Changing a minibinder against dihydrofolate reductase

The target is dihydrofolate reductase from the Patescibacteria group.

Target sequence: MSAELSLIVAHDDKLGIAKNGLIPWHISADLKHFKKITYGYPIIMGRKTHQTIGQPLPGRTNIVVTRDSNYSAPGCLITHSLDEAINLAQSHDDRELFVIGGGELYRQTIDQADRLYVTKIEGDFGCDTFFPDYSRFKLTSQTKSQEGDYHFSFITLENPSFDSAPGST

Starting binder, the first template: MTLKEARDIAASLIEERGWSRKYYYGYLEIFIKEYSKKIGKPIEDFTLEDVKDLVELFLKETIE

Co-folded model of the target and the binder:
């Protein structure tokens, strides 16, 4: 039995996730939610996401995907393909592993994802990077919340095609 | 101190800890205002120690 593959993302009404390489909203509750969900699990990210964060996130195995053979990320595990990153994450945890961004990694992984953790933020923030369509995933949990003028929901969705059947390879 | 001064000091302390100033700067204005309400102290009365304390709380709740 291998670890479940989860994606965790915040997006606006247009599936937007970033503008000019940065998150255009600033919701502290979403940072707290991200920590709560991912803490103690492997996290997989692209090079630009790692550069944006600035150092390895504590309490999590940080795995960076990059084609740059010279890329240095102290405190992180560096991989050069998505398959390598997933295999490495599975060697560190047999429960769950998380893709945390960016847009290219989300696009490459969503079809094989078992679960999505989505923060759905009301509004159009003029993003230039987007999360893929996930309409086939089944909503299993939703919690509405508010912080200042931000209105958002924490949503969990499951892939209906990938039940955790015994003997799945 | 002013809100801008508190925010800039907080951003510098976050950067000193190795975290991205650019990424976290936008969260600090709202967090400082909420911290001011939490401790019952107007921002103009903040000391350096108040800003250090709010940065520790911010990092503990969101990153560390």
């Amino acid at each position: 039995m291998s670890a479940e593959l989860s994606l965790i993302v915040a997006h606006d009404d247009k599936l937007g996730i970033a503008k000019n390489g940065l998150i255009p909203w600033h919701i502290s509750a979403d940072l707290k939610h991200f920590k709560k969900i991912t803490y103690g699990y492997p996290i997989i990210m692209g090079r630009k996401t790692h550069q944006t964060i600035g150092q390895p996130l504590p309490g999590r195995t940080n795995i960076v995907v990059t084609r740059d053979s010279n890329y240095s990320a102290p405190g992180c595990l560096i991989t050069h393909s998505l398959d390598e990153a997933i295999n490495l994450a599975q060697s560190h945890d047999d429960r769950e592993l998380f893709v945390i961004g960016g847009g290219e990694l989300y696009r490459q992984t969503i079809d094989q994802a078992d679960r999505l953790y989505v923060t759905k933020i009301e509004g159009d923030f003029g993003c230039d990077t987007f999360f893929p369509d996930y309409s086939r995933f089944k909503l299993t949990s939703q919690t509405k919340s508010q912080e200042g003028d931000y209105h958002f929901s924490f949503i969990t969705l499951e892939n209906p095609s990938f039940d955790s059947a015994p003997g799945s390879t | 101190m002013t809100l801008k001064e508190a925010r800039d000091i907080a951003a510098s302390l976050i950067e000193e800890r190795g975290w991205s100033r650019k990424y976290y700067y936008g969260y600090l204005e709202i967090f400082i205002k909420e911290y001011s309400k939490k401790i019952g102290k107007p921002i103009e009365d903040f000391t350096l120690e108040d800003v250090k304390d709010l940065v520790e709380l911010f990092l503990k709740e969101t990153i560390e």

All structures and binding effects here are computed, so experiments might show something different.

Does Y27L/I63V favour or disfavour binding?

Prediction: It strongly disfavours binding. In the template, Tyr27 on the binder's second helix lies against target His26, Ile27 and Leu31, while Ile63 on the third helix hydrogen-bonds through its backbone to target Arg60. The variant has no reliable placement. Leucine may cover less surface than the aromatic ring, but the shorter Val63 could also contribute.

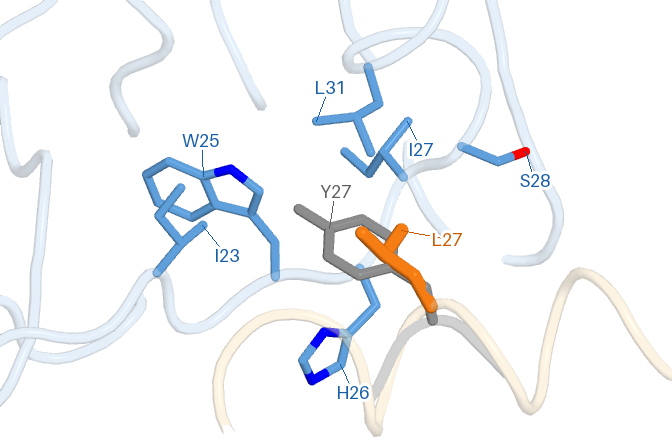
Y27L near target His26, Ile27 and Leu31, with the old side chain gray, the new one orange and target residues blue. Only one of the repeated predictions is pictured each time, with dashes for its possible hydrogen bonds; only those that persist from model to model count as bonds in the text.

Would W19K/Y27H/E34R/E64I bind better or worse than the template?

Prediction: Much worse, with no dependable binding position. Binder Trp19, in a loop, rests on target Gln55, Leu57 and Pro58, a largely nonpolar patch that probably suits lysine poorly. The variant also shrinks the ring at 27, reverses the charge at 34 beside target Glu147, and replaces the terminal glutamate touching target Pro58.

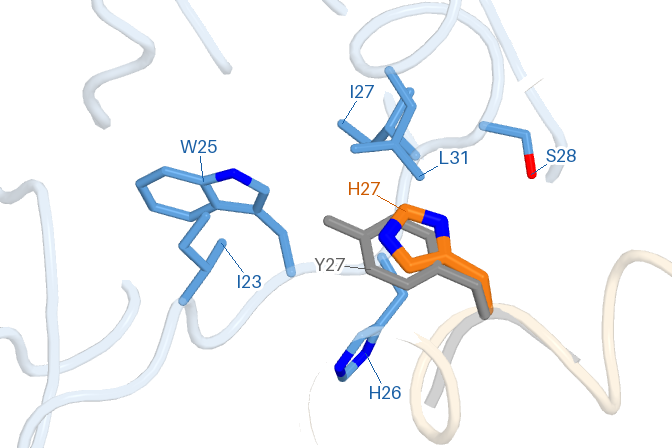
Y27H overlaid on the template's pose, near target His26, Ile27 and Leu31.

True or false: K22Q/Y27E strengthens binding.

Prediction: False; binding gets far weaker, and the complex becomes uncertain. The template's Lys22 touches target Leu22. Glutamate at 27 would bring a charge toward target Ile27 and Leu31, a plausible penalty, though its effect cannot be separated from that of Gln22.

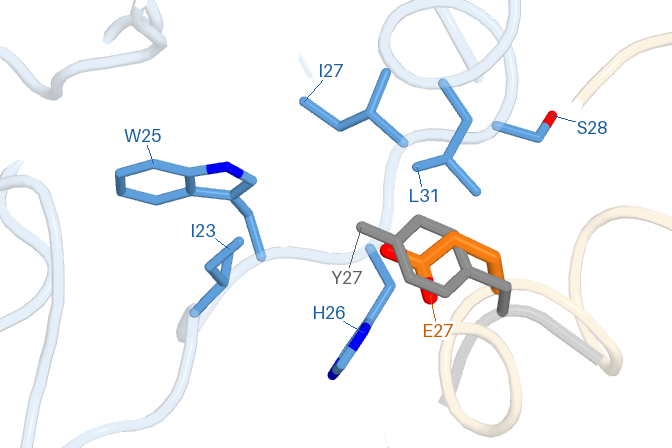
Y27E beside target His26, Ile27 and Leu31.

What happens to affinity with S20F/K60R/E61R/I63M?

Prediction: Affinity falls sharply, and no convincing complex forms. Binder Glu61, on the third helix, makes a salt bridge with target Lys32, which arginine would turn into a meeting of like charges. Phe20 adds bulk where serine grazes target Thr52 and Ile53. Binder positions 60 and 63, whose backbones bond to target Lys35 and Arg60, also change.

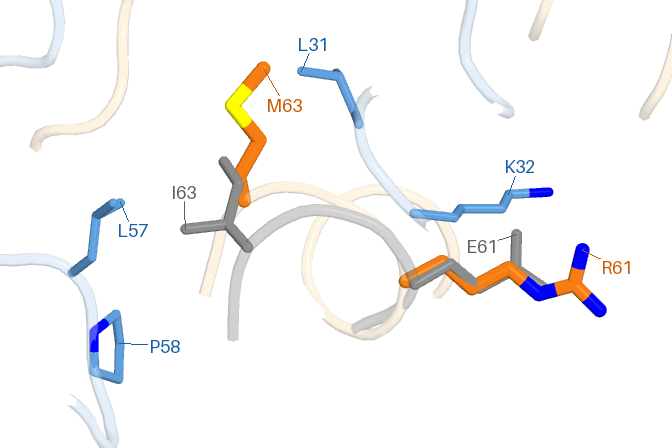
E61R and I63M overlaid on the template's pose, near target Leu31, Lys32, Leu57 and Pro58.

How does Y23M/K60L change binding?

Prediction: It leaves binding about as is, so the template stays. On the binder's second helix, Met23 keeps tyrosine's contact with target Thr52 but loses target Ile23. Leu60 retains the bond to target Lys35, as a backbone interaction can. Binder Phe58 also settles against target Leu31, perhaps offsetting the loss.

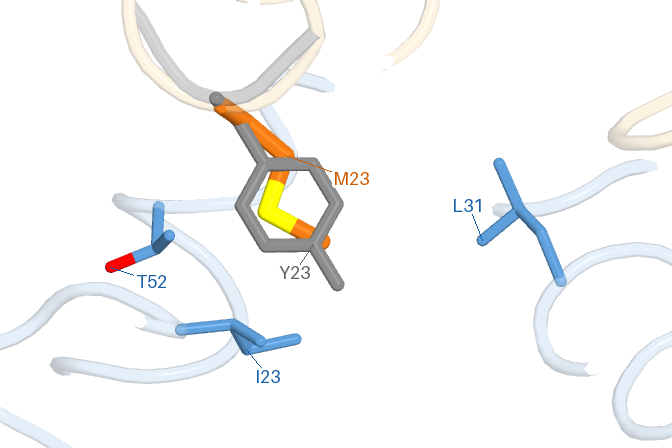
Y23M with target Ile23, Leu31 and Thr52.

Does G18L/K60Y/T62D/I63V help or hinder binding?

Prediction: It hinders binding severely, leaving the binder's position unresolved. Binder Thr62 sits against target Leu31, an unwelcoming neighbour for a charged aspartate. Leu18 may strain a loop where glycine skims target Gly54 and Gln55. The backbone-bonding binder positions 60 and 63 change too, so the cause is uncertain.

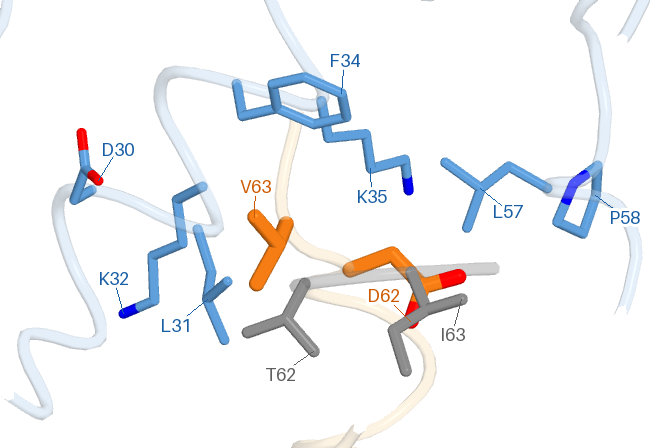
I63V and T62D overlaid on the template's pose, near target Leu31, Lys32, Lys35 and Pro58.

Is I30M/I63K a better or worse binder than the template?

Prediction: Far worse, without a trustworthy bound arrangement. Binder Ile30, on the second helix, only brushes target His26 and Tyr150. Lysine at 63 would add positive charge where the binder's backbone bonds to target Arg60. Repulsion there is possible, as is crowding by the longer Met30.

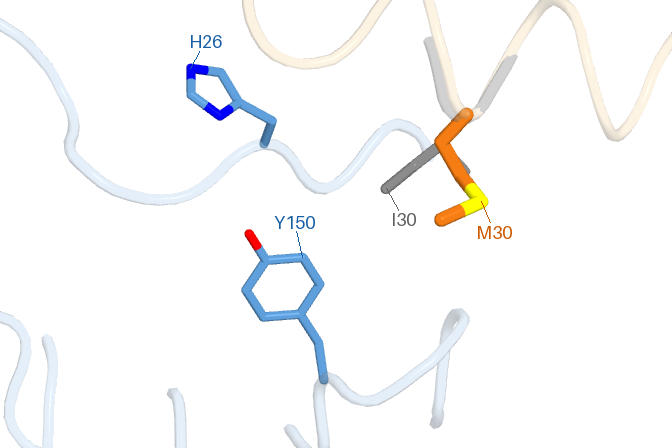
I30M overlaid on the template's pose, near target His26 and Tyr150.

True or false: F58L/E64K improves binding.

Prediction: False; binding weakens greatly, and the binder finds no clear seat. Binder Phe58 has only slight contact with target Leu31, though its ring may support the fold. Glu64 lies against target Pro58, with target Lys35 nearby, so a lysine here may meet unfavourable charge.

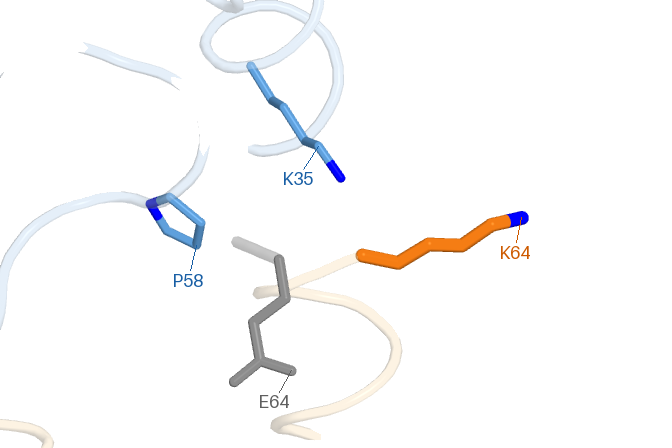
E64K near target Lys35 and Pro58.

How does affinity respond to Y24L/Y27T?

Prediction: Affinity drops steeply, with no credible docking. Both binder tyrosines contact target Leu31 from the second helix, and Tyr27 also covers target His26 and Ile27. Smaller side chains probably leave this surface poorly filled.

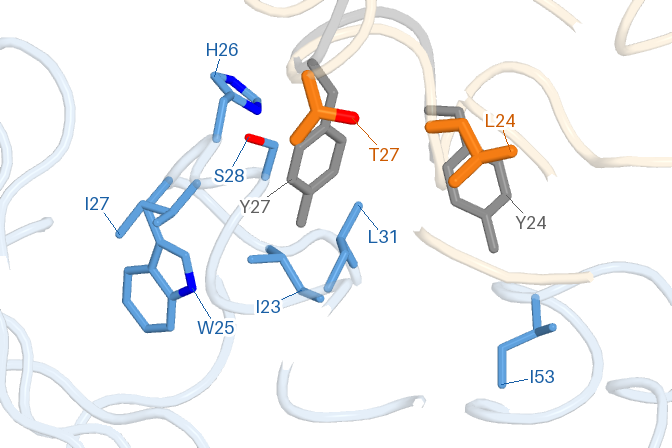
Y27T and Y24L near target His26, Ile27, Leu31 and Ile53.

What does R17P/Y23F/G26L/E61L do to binding?

Prediction: It erodes binding badly, and no well-defined complex remains. Proline could distort the binder's first helix, where Arg17 bonds through its backbone to target Gln55. Leu61 cannot form the salt bridge to target Lys32. Phe23 drops a hydroxyl near target Ile23 and Thr52, and Leu26 adds bulk beside target His26.

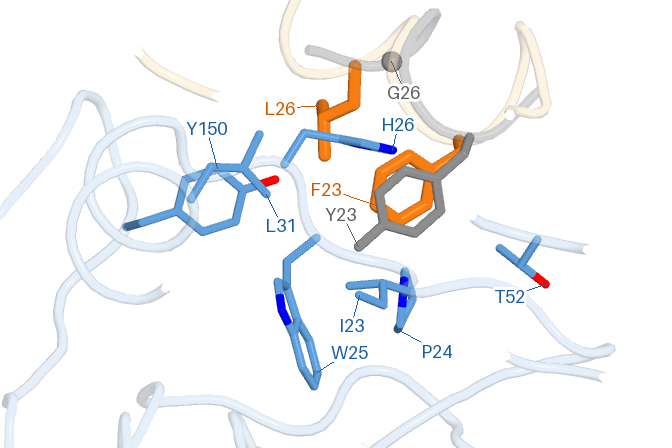
Y23F and G26L overlaid on the template's pose, near target Ile23, His26 and Thr52.

Is E61R/E64D favourable or unfavourable for binding?

Prediction: Highly unfavourable, with no reliable placement. Asp64 keeps the binder's charge near target Pro58 but shortens its reach. Arg61 again puts a positive group where glutamate pairs with target Lys32, which makes it the likelier cause, although it is not tested alone.

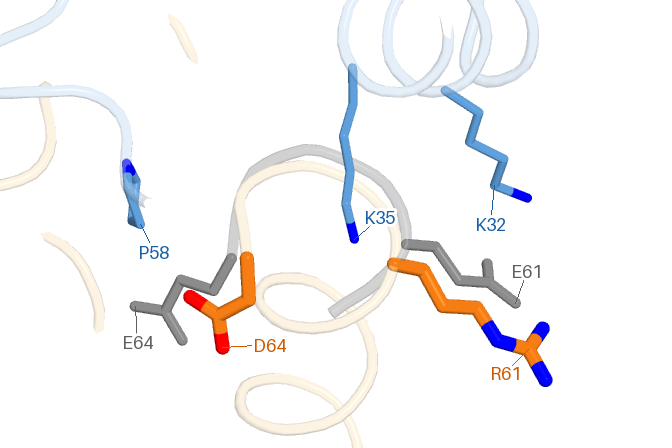
E61R and E64D with target Lys32, Lys35 and Pro58.

Would K4E/I30G/K33R/V51I bind more or less tightly than the template?

Prediction: More tightly, and it becomes the template. Binder positions 4, 33 and 51 have no persistent target contact before or after, and Gly30 gives up isoleucine's light touch on target His26 and Tyr150. Binder Phe58 now leans on target Leu31. The helices may settle differently, but the contacts do not reveal which change helps.

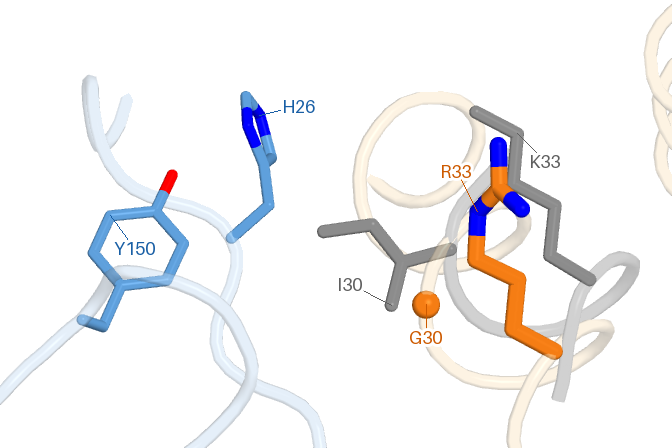
I30G and K33R with target His26 and Tyr150.

True or false: R17M/Y23N/K60Y/E61D tightens binding.

Prediction: False; binding gets weaker. Binder Asp61 still touches target Lys32 but loses the salt bridge, probably because it is shorter. Asn23 keeps target Thr52 and loses Ile23. Met17 only grazes target Gln55, as arginine does in this template, and Tyr60 preserves the backbone bond to target Lys35. Binder Tyr27 gains contact with target Ser28, while Phe58 slips off target Leu31.

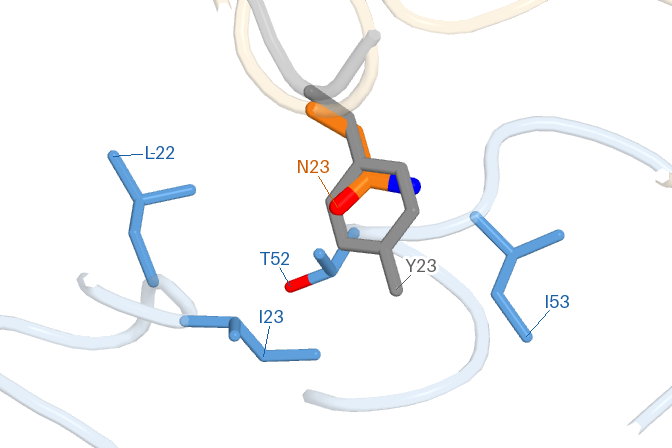
Y23N near target Leu22, Ile23, Thr52 and Ile53.

What happens to affinity when G18H/S20Y/G26T/E61D is introduced?

Prediction: Affinity falls a long way, and the binding position becomes doubtful. In this template, binder Gly18 makes a backbone hydrogen bond to target Gln55, and Ser20 skims target Thr52 and Ile53. Rings at both positions may disrupt the loop. Thr26 adds a branched side chain near target His26, and Asp61 again shortens the partner of target Lys32.

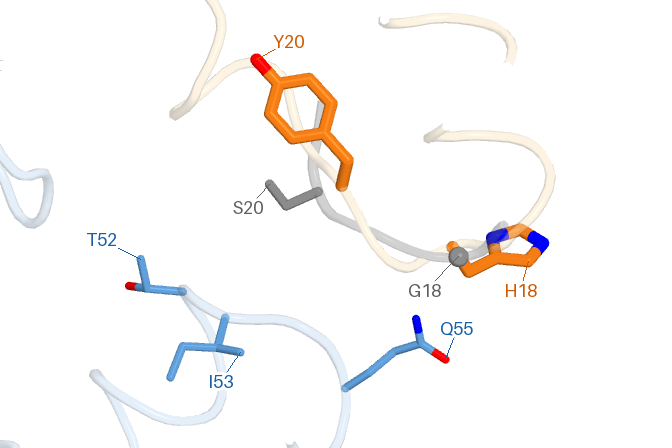
S20Y and G18H overlaid on the template's pose, near target Thr52, Ile53 and Gln55.

How does Y23H/Y27N affect binding?

Prediction: It erodes binding heavily, leaving no convincing complex. Binder Tyr23 covers target Ile23 and Thr52. Tyr27 covers target His26, Ile27 and Leu31, and here its backbone bonds to target Ser28. Smaller polar groups likely suit these surfaces poorly. All five replacements of Tyr27 accompany large predicted losses, though always alongside other changes.

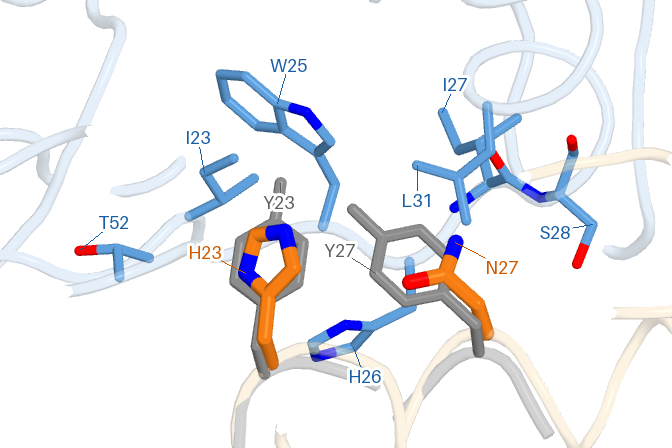
Y27N and Y23H near target Ile23, His26, Ile27, Leu31 and Thr52.

Does K38E/L59M favour or disfavour binding?

Prediction: It favours binding, and this variant becomes the template. Neither binder position, on the second and third helices, holds a lasting target contact before or after, so the effect seems indirect. Binder Ser20 gains a backbone bond to target Gln55, Tyr23 trades target Ile23 for Ile53, and Glu34 meets target Glu147. Binder Lys22 leaves target Leu22, and Phe58 loosens from target Leu31.

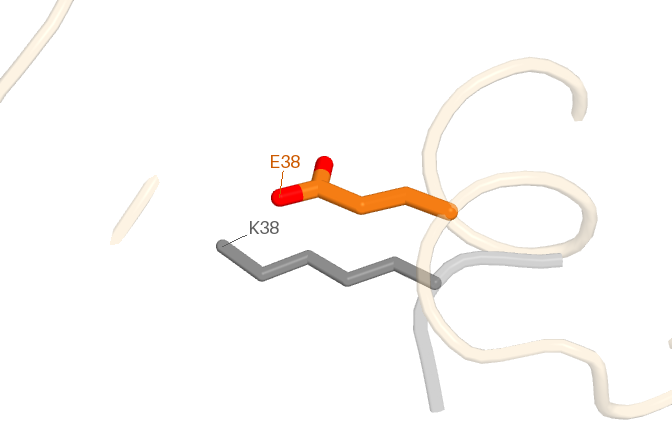
K38E, with no target residue close enough to be drawn.

Would Y24F/F58M/K60G/E64N bind better or worse than the template?

Prediction: Much worse. Binder Phe24 only brushes target Leu31 and Ile53, where tyrosine sits firmly on Leu31, and Met58 loses phenylalanine's faint contact with that leucine. Gly60 and Asn64 keep their backbone bonds to target Lys35, but position 64 loses its bond to target Tyr39.

Binder Gly18 and Ser20 also release target Gln55, and Glu34 leaves target Glu147. New contacts from binder Trp19 to target Leu57, Ser20 to the backbone of target Thr52, and Lys22 to target Leu22 apparently do not compensate.

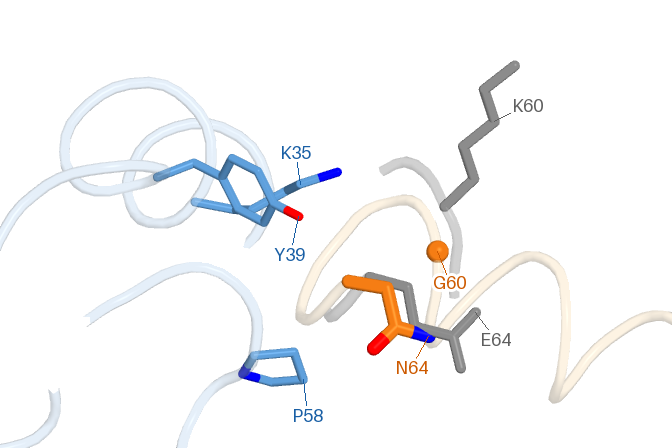
E64N and K60G near target Lys35, Tyr39 and Pro58.

True or false: W19V/E61M strengthens binding.

Prediction: False; binding gets weaker. Binder Trp19 lies against target Gln55 and Pro58, whereas the small valine hardly reaches Gln55. Met61 touches target Lys32 but has no charge for a salt bridge. Binder Tyr23 shifts from target Thr52 to Leu31 and Leu57, while Tyr24 loses target Leu31 and Gly18 its bond to target Gln55. Either change could drive the loss.

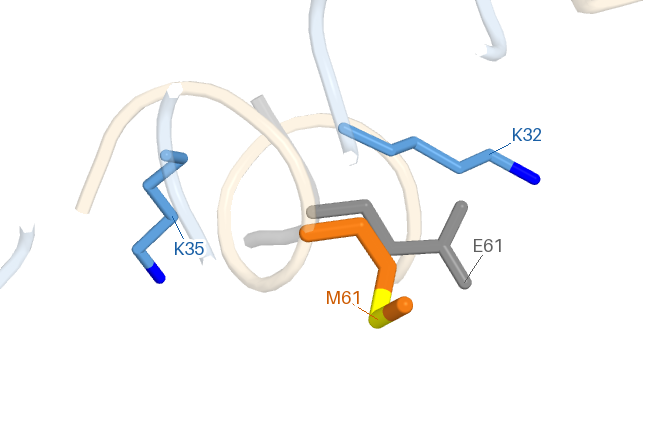
E61M with target Lys32 and Lys35.

What happens to affinity with I14L/G26M?

Prediction: Affinity rises, and the variant becomes the template. Binder position 14, on the first helix, stays away from the target. On the second helix, Met26 rests against target His26, which glycine scarcely reaches. This flexible side chain plausibly fills a gap, though Leu14 may help indirectly. Leucine and threonine at 26 appear only in heavily changed variants, so their own effects are unknown.

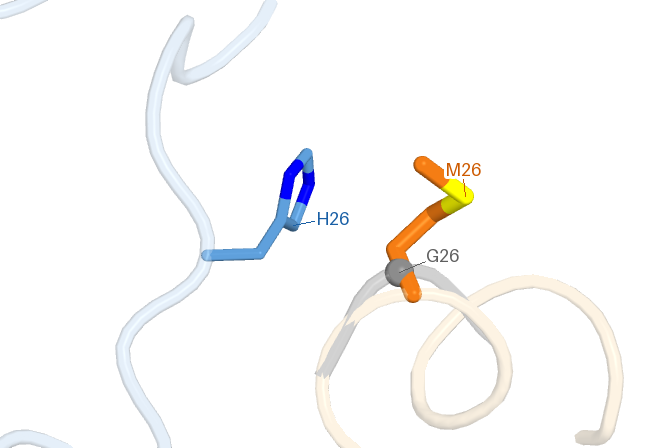
G26M beside target His26.

The best design overall carries K4E/I14L/I30G/G26M/K33R/K38E/V51I/L59M. It is predicted to bind far better than the starting binder, with a confidently modelled interface.

Final sequence: MTLEEARDIAASLLEERGWSRKYYYMYLEGFIREYSKEIGKPIEDFTLEDIKDLVELFMKETIE

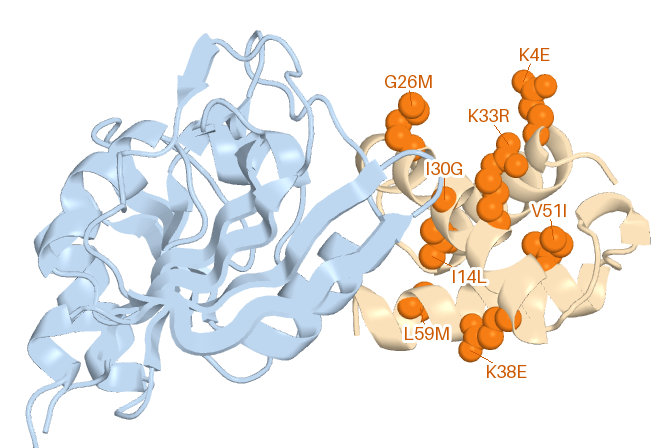
The final complex, with the target pale blue, the binder pale orange and side chains that differ from the start as orange spheres.

The predictions favour large side chains along the binder's second helix: Tyr27 over target His26, Ile27 and Leu31, Tyr24 on target Leu31, and Met26 against target His26. Tyr23 covers target Thr52 and Ile53, although methionine appears tolerable there in an earlier template. The preceding loop seems to need bulky Trp19 against target Gln55 and Pro58, flanked by small Gly18 and Ser20, whose backbones bond to Gln55.

At the binder's far end, the models favour Glu61, with the charge and length to pair with target Lys32, and an uncharged Thr62 against target Leu31 and Lys32. Binder positions 60, 63 and 64 make backbone bonds to target Lys35, Arg60 and Tyr39, and position 60 can accept leucine.

Because changes come in groups, these preferences are inferences. The predictions argue against shrinking Trp19, Tyr24 or Tyr27, crowding positions 18 and 20, or placing positive charge at 61, 63 or 64. They favour keeping these interface residues while adding contact at target His26 and adjusting positions outside the interface.